Review of nanobody designs against an Actinomadura RAMA domain-containing protein

An arginine on a strand of the target, a RAMA domain-containing protein from Actinomadura, met two loops of the starting nanobody at once, offering both a chain to pack against and a tip for hydrogen bonds. All structures and binding effects described here were computed, and none was measured.

Target sequence: MIGFGDDPNSVLRRLAGLNATVSPRVGNRVEDQPNEHKDGKLLPLIEAGRLRAGDMLIWRRPRKKETYRATVTERGCIRLEDGEVFTDPSPAAAKLAGQQTNGWDAWKFDGTKLNDLK

Starting nanobody: QVQLVESGGGLVQAGGSLRLSCAASGSVTSDDAMGWYRQAPGKQRELVAAISSDKPWGYADSVKGRFTLSRDNAKNTVYLQMNSLKPEDTAVYYCNVMTEKQYWGQGTQVTVSS

Backbone model:
């Protein structure tokens, strides 16, 4: 059985970063995320010691049978599994849900909503 | 509650290989993400790779093509195969399980001598 790691979800992030001979098929550095250099809304939580860069955030939607994951960047942004970086948790959640979503209530760190870390 | 048992770290010469493993027990299902982070002295902890539903993701750029993360869902165990090791891979490697809560292993030292 060889079912390990076959789905390209996280591999798409790696493949999108293909840099063999540049601009071959995507034409850009899909991994270039200018928001990663900006101060994100989670930065005050990092400065307060409530989060750290690299911490994983999880949003479980049991009724939808969906689980979303993200990481905290060095400047307090949120990076989704596909590599896209958002400065604010709410637009990140809204992208995943396909509708306006309060990311401060949706995303949790270690079982705690981001809103409760403030 | 989740318990993590890490193994496989150690000292290896550059160009060598190591295989880390981490078995999770307790309230863990195959839908929970597992993975590895590493932290070198004086550096921030970084995600090495994670795996969700047998789909690895988040490989650090510096390890792409050299490290392979896989998971045995029946045992809730992940394996990090580390090939072509370089001195810059020297770090403490931490296993991680994310359920509703994050669980961390104690860390295992990987040292790559030149």
């Amino acid at each position: 059985m060889i079912g390990f790691g076959d789905d390209p979800n996280s591999v798409l992030r790696r493949l999108a970063g293909l840099n063999a001979t540049v601009s071959p098929r995507v034409g850009n550095r899909v991994e270039d995320q200018p928001n990663e250099h900006k101060d994100g809304k989670l930065l005050p939580l990092i400065e307060a010691g409530r989060l750290r860069a690299g911490d994983m955030l999880i949003w479980r939607r049991p009724r939808k049978k969906e689980t979303y994951r993200a990481t905290v960047t060095e400047r307090g942004c949120i990076r989704l599994e596909d590599g896209e970086v958002f400065t604010d948790p709410s637009p990140a959640a809204a992208k995943l849900a396909g509708q306006q979503t309060n990311g401060w209530d949706a995303w949790k760190f270690d079982g705690t909503k981001l809103n409760d870390l403030k | 509650q989740v318990q993590l048992v890490e193994s496989g770290g150690g000292l290896v010469q550059a160009g060598g290989s190591l295989r880390l493993s981490c078995a999770a027990s307790g309230s863990v299902t195959s839908d929970d993400a597992m993975g590895w982070y590493r932290q070198a002295p004086g550096k921030q902890r970084e995600l090495v790779a994670a795996i969700s539903s047998d789909k690895p993701w988040g490989y650090a750029d510096s390890v792409k093509g050299r490290f392979t993360l896989s998971r045995d869902n029946a045992k809730n165990t992940v394996y990090l195969q580390m090939n072509s090791l370089k001195p810059e891979d020297t770090a403490v490697y931490y296993c991680n399980v994310m359920t509703e809560k994050q669980y961390w292993g104690q860390g295992t030292q990987v040292t790559v001598s030149s």

Numbering runs sequentially along each chain, without an antibody scheme. That arginine, target Arg69, contacted binder Asp31 and Ala33 in CDR1 and Ser52 and Trp57 in CDR2. Binder Met98 in CDR3 lay against target Met56 and Ile58. Each design was made from and compared with the reference, meaning the best design so far, initially this nanobody.

Design 1. Introducing K55R and G58A into the binder lowered its predicted affinity. Neither CDR2 position had been in steady contact with the target, and the variant could not be placed reliably, so contacts did not explain the loss. Both edits were dropped.

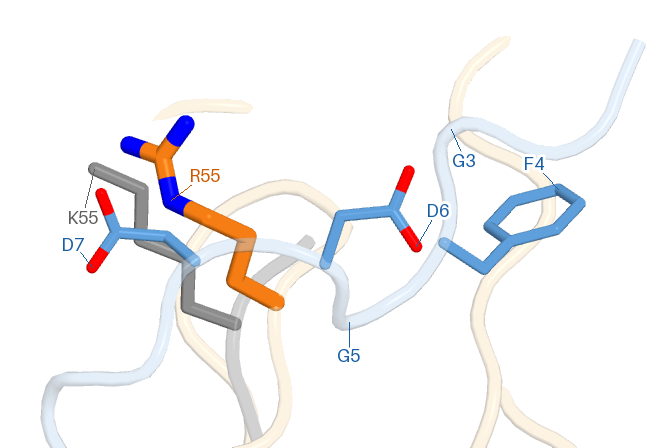
K55R overlaid on the earlier pose near target Gly3 to Asp7, with the old side chain gray, the new one orange and target residues blue. These views use one predicted model apiece and draw its polar contacts as dashes; some don't hold up in repeat predictions, and the text doesn't count them.

Design 2. For the A33V, S52T and G58Y variant, the computed result was a large gain over the reference. Binder Val33 reached target Met56 as well as Arg69, Thr52 kept the hydrogen bond to target Arg69 and added packing there, and Tyr58 grazed target Thr71 and Arg79. The pose shifted, and the binder lost the bond from position 52 to target Glu81, along with the Trp57 and Gln102 contacts to target Met56. Fuller packing by the two branched side chains may have outweighed those losses, although no edit was isolated. This became the reference.

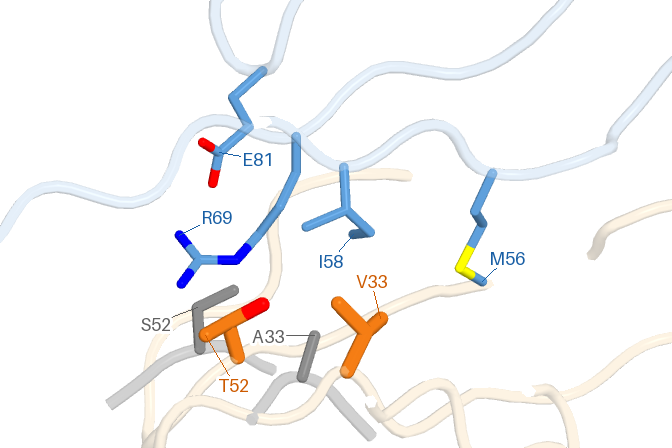
A33V and S52T with target Met56, Ile58, Arg69 and Glu81.

Design 3. With V33D and W57K in place, predicted binding fell sharply. Binder Val33 had rested on target Met56 and Arg69, and binder Trp57 on target Arg69, Thr71 and Glu81. No dependable pose emerged, perhaps because charged groups are costly to bury where nonpolar surfaces had fitted. The reference stood.

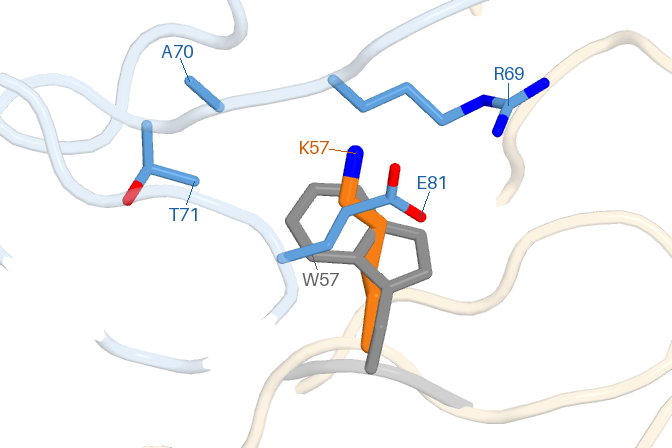
W57K overlaid on the earlier pose, with target Arg69, Thr71 and Glu81.

Design 4. When M98W and K101R were introduced, the computed verdict was improvement. Binder Trp98 covered target Met56 and Ile58, as methionine had, while Arg101 was as peripheral as the lysine, brushing target Asp110 and Gly111. In a shifted pose, binder Glu100 gained a salt bridge to target Lys108. Target Met56 regained binder Trp57 but lost binder Val33, Tyr37 and Leu47. The broad indole plausibly suited this hydrophobic patch, though its effect was not separated from that of K101R. Both edits were carried forward.

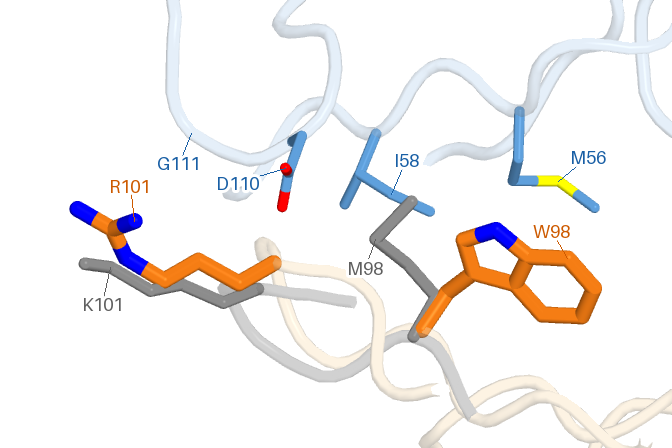
M98W and K101R with target Met56, Ile58, Asp110 and Gly111, the old binder overlaid on the new pose.

Design 5. The W57F and W98M edits seemed to hurt modelled binding badly. The two binder tryptophans had shared target Met56, with Trp57 also spanning target Arg69, Thr71 and Glu81. Shrinking both may have removed too much packing surface, but the new contacts were too uncertain to read. Neither edit was kept.

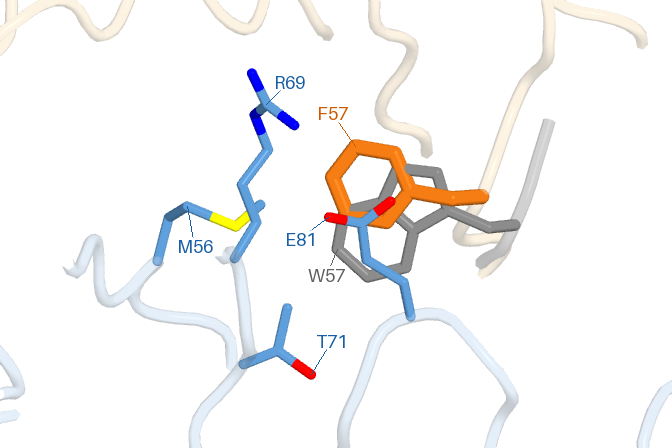
W57F with target Met56, Arg69, Thr71 and Glu81.

Design 6. Against the target, the T52V, Y59Q and E100Q form was predicted to perform far worse than the reference, and it had no trustworthy pose. Glutamine removed the charge that binder Glu100 had paired with target Lys108, and valine removed a hydroxyl beside target Arg69. Either could have mattered, as could losing binder Tyr59, despite its lack of steady target contact. The reference was unchanged.

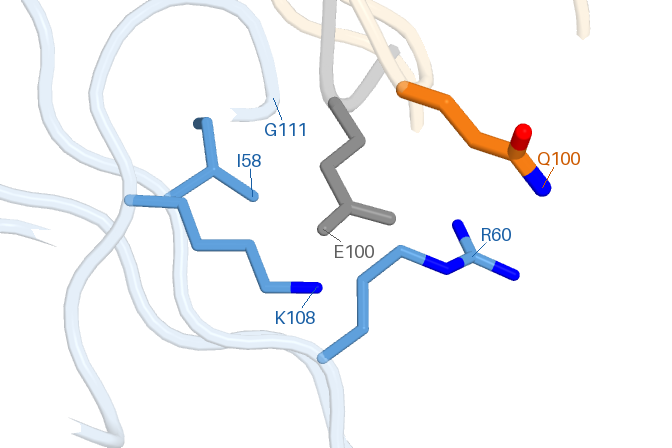
E100Q overlaid on the earlier pose, with target Arg60, Lys108 and Gly111.

Design 7. Introducing A50L, Y59S and Q102E greatly lowered predicted affinity. Binder Ala50 had just reached target Met56, and the backbone of binder Gln102 had bonded to target Asp110. Leucine may have crowded the first site and glutamate repelled the aspartate, but no reliable pose was available to show it. The edits were discarded.

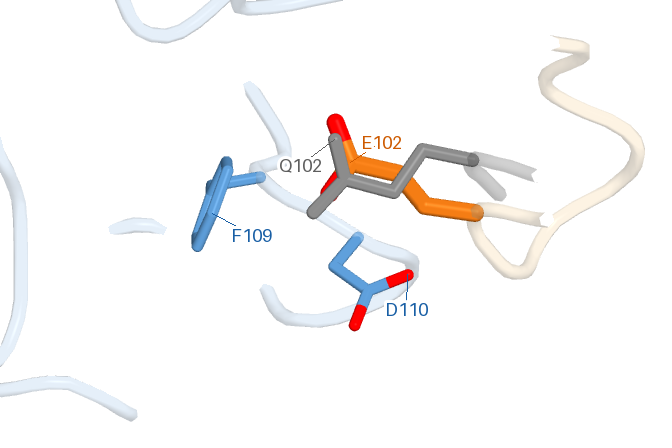
Q102E with target Phe109 and Asp110.

Design 8. For the D31I, Y58D and Q102R variant, the computed result was a heavy loss. Binder Asp31 and Gln102 had made backbone hydrogen bonds to target Arg69 and Asp110, which new side chains need not break, and binder Tyr58 had only skimmed target Thr71 and Arg79. With the new pose unresolved, the contacts offered no clear explanation. The reference stayed.

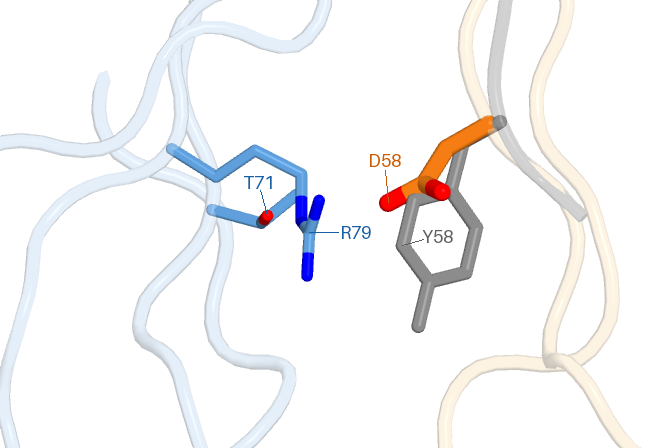
Y58D overlaid on the earlier pose, with target Thr71 and Arg79.

Design 9. With T52G, W57F and T99S in place, modelled binding fell steeply, leaving no credible pose. Binder Thr52 and Trp57 had both pressed against target Arg69, while binder Thr99 lightly touched target Ile58 and Arg60. Smaller side chains probably thinned the packing around that first arginine, and glycine may have loosened CDR2. None was retained.

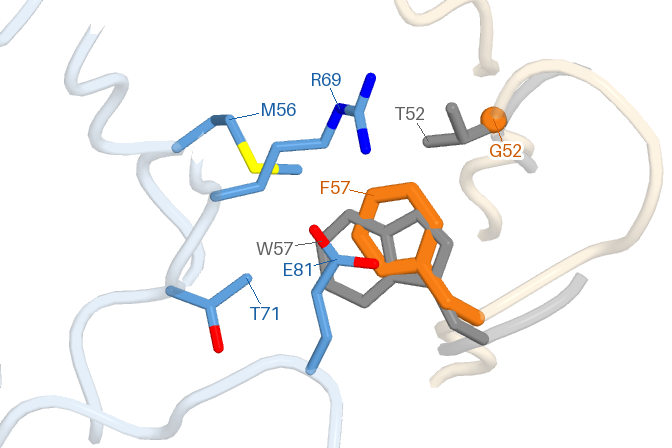
W57F and T52G with target Met56, Arg69, Thr71 and Glu81.

Design 10. When T52P and Y59I were introduced, the predicted verdict was severe impairment. Binder Thr52 had leaned on target Arg69, whereas binder Tyr59 had no lasting target partner. Proline restricts the backbone and lacks an amide hydrogen, so it may have distorted CDR2, though the variant's placement was uncertain. Both edits were set aside.

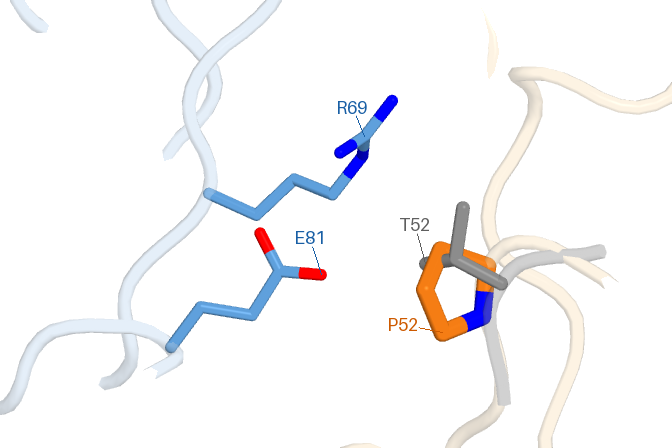
T52P overlaid on the earlier pose, with target Arg69 and Glu81.

Design 11. The Y58F, T99Q and R101K edits seemed to help predicted binding. Binder Phe58 settled against target Arg79, which tyrosine had only grazed, while Gln99 and Lys101 kept their predecessors' marginal contacts. The pose shifted, and binder Thr52 and Trp57 both gained hydrogen bonds to target Glu81. Removing the hydroxyl may have let the ring sit closer to the arginine, but the gain belonged to the three edits together. This became the reference.

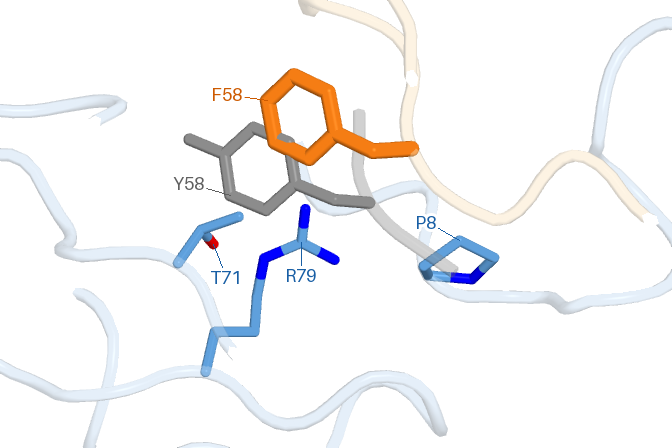
Y58F with target Pro8, Thr71 and Arg79.

Design 12. The D31R and F58G form was computed to perform far worse than the reference, and its binding geometry was unresolved. Glycine removed the binder ring lying on target Arg79. Arginine put a positive charge where the backbone of binder Asp31 had bonded to target Arg69, possibly adding repulsion. Neither edit went forward.

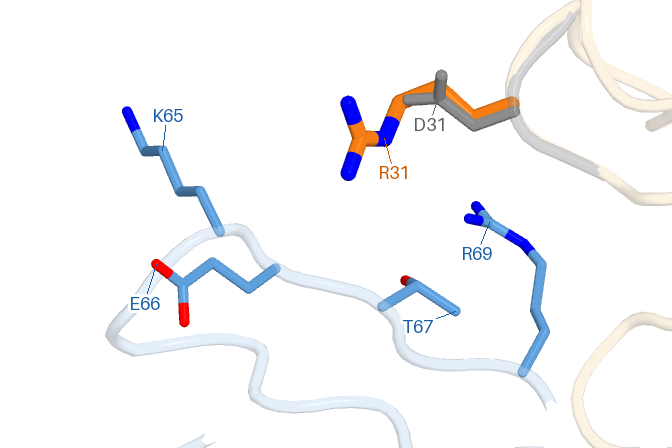
D31R overlaid on the earlier pose, with target Lys65, Glu66, Thr67 and Arg69.

Design 13. Introducing W57Y, F58W and W98I lowered predicted affinity by a wide margin. In a shifted pose, binder Tyr57 no longer lay on target Arg69, and neither it nor Thr52 hydrogen-bonded to target Glu81. Binder Trp58 met target Thr71 instead of Arg79. Binder Ile98 still covered target Met56 and Ile58, and binder Val33 regained that methionine, so the CDR2 losses seemed the likelier cause. The reference held.

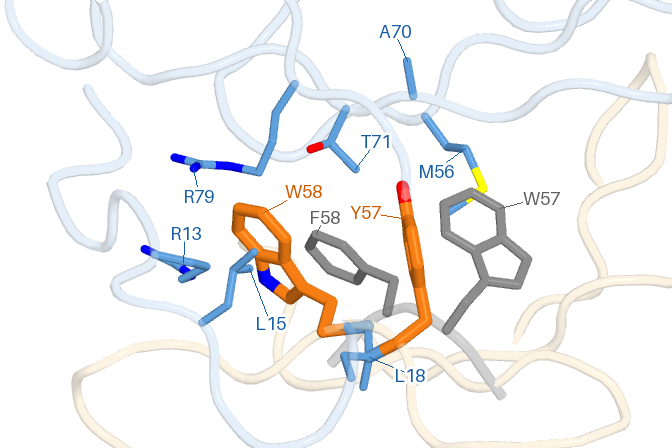
W57Y and F58W with target residues including Met56, Thr71 and Arg79.

Design 14. For the W57F, F58P and E100D variant, the modelled result was a large loss. Binder Phe57 still touched target Arg69 and Glu81 and added a backbone bond to the arginine, but lacked the indole donor for the glutamate. Binder Pro58 met target Thr71 instead of Arg79. Binder Asp100 lost the salt bridge to target Lys108 and the backbone bond to Gly111, suggesting that reach mattered as well as charge. As the pose moved, binder Gln44 bonded to target Arg52, while binder Thr52 lost its bond to target Glu81 and binder Leu47 left target Gly54. The edits were dropped.

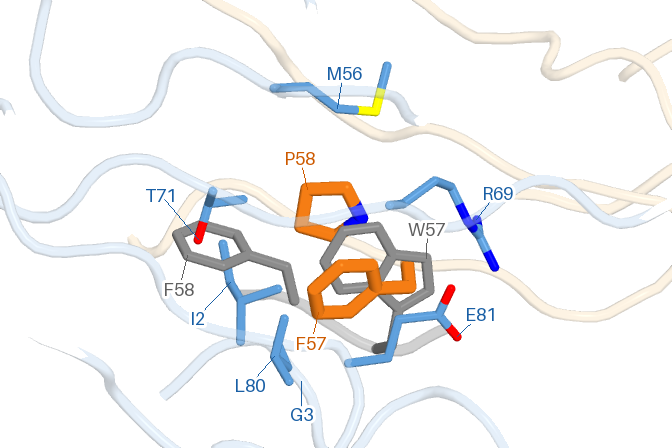
W57F and F58P with target residues including Met56, Arg69, Thr71 and Glu81.

Design 15. With Y59H and K101R in place, predicted binding fell sharply and no reliable pose remained. Contacts did not explain this, since binder Tyr59 had no steady ones and Lys101 only brushed target Asp110 and Gly111. Because an earlier reference had carried Arg101, suspicion fell on Y59H, which may have disturbed support for CDR2. The reference stood.

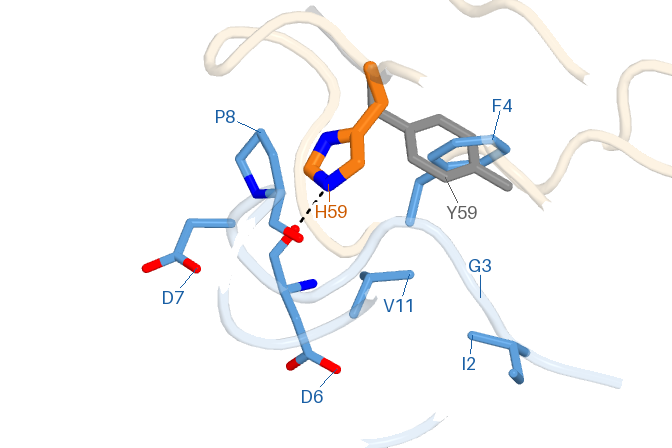
Y59H with target residues including Phe4, Asp6, Asp7 and Pro8.

Design 16. When P56V, Y59W and K101G were introduced, the computed verdict was strong impairment. None of these binder positions had held the target firmly, and the variant's contacts could not be assigned. An indirect effect on loop shape was plausible, since removing proline and adding glycine both free the backbone. No edit was kept.

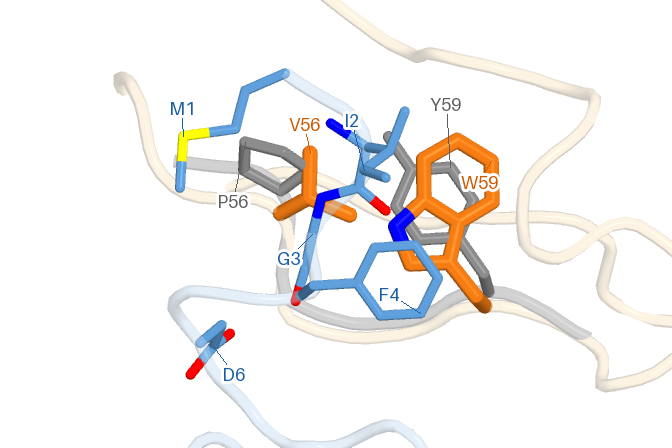
Y59W and P56V overlaid on the earlier pose, with target Met1 to Phe4 and Asp6.

Design 17. The D32E, V33I and K101R edits seemed to hurt predicted binding greatly. Binder Asp32 had formed a salt bridge with target Arg60, and binder Val33 had sat against target Arg69. An extra carbon at each may have overfilled a close CDR1 fit, though there was no dependable pose to confirm this or to exclude a role for K101R. The reference remained.

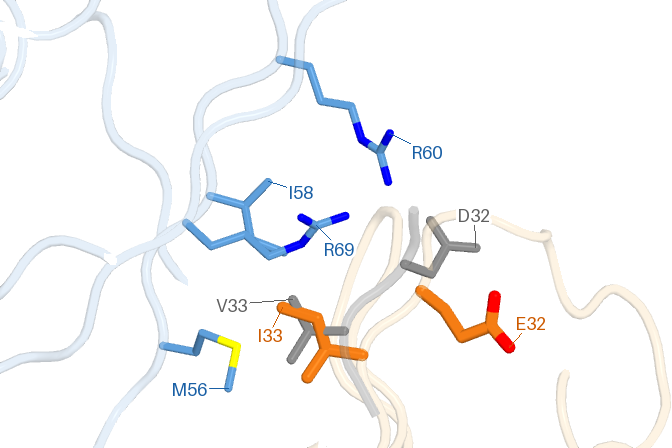
V33I and D32E with target Met56, Ile58, Arg60 and Arg69.

Design 11 was the best overall, with a confidently modelled interface and far better predicted binding than the start. Its net edits were A33V, S52T, G58F, M98W and T99Q.

Final nanobody: QVQLVESGGGLVQAGGSLRLSCAASGSVTSDDVMGWYRQAPGKQRELVAAITSDKPWFYADSVKGRFTLSRDNAKNTVYLQMNSLKPEDTAVYYCNVWQEKQYWGQGTQVTVSS

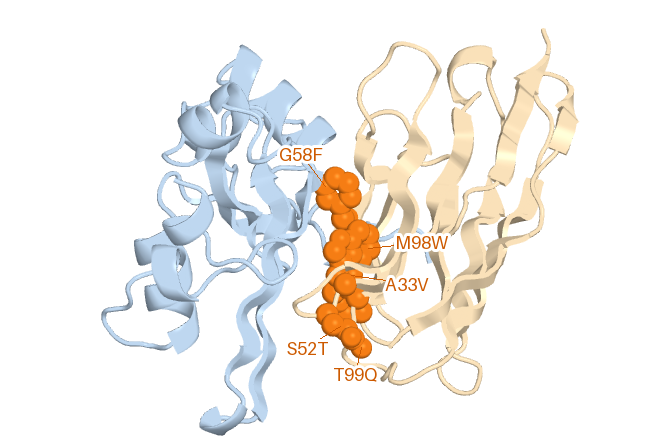
The final complex, with the target pale blue, the binder pale orange and side chains that differ from the start as orange spheres.

Because edits always came in groups, the preferences at single positions remained inferences. The predictions favored enclosing target Arg69 with small branched side chains, binder Val33 and Thr52, and the indole of Trp57, with the last two also donating hydrogen bonds to target Glu81. They favored a plain aromatic ring, binder Phe58, on target Arg79 and a broad hydrophobic one, binder Trp98, over target Met56 and Ile58. Acidic binder Asp32 and Glu100 paired with target Arg60 and Lys108, while the binder's unedited framework residues Tyr37 and Arg45 held target Gly54 and Asp55. The predictions disfavored every design that replaced binder Trp57 or Tyr59, even though the tyrosine made no steady contact. They also went against designs that removed the ring at binder position 58, put charge at 33, replaced Thr52, or altered the acids at 31, 32 or 100.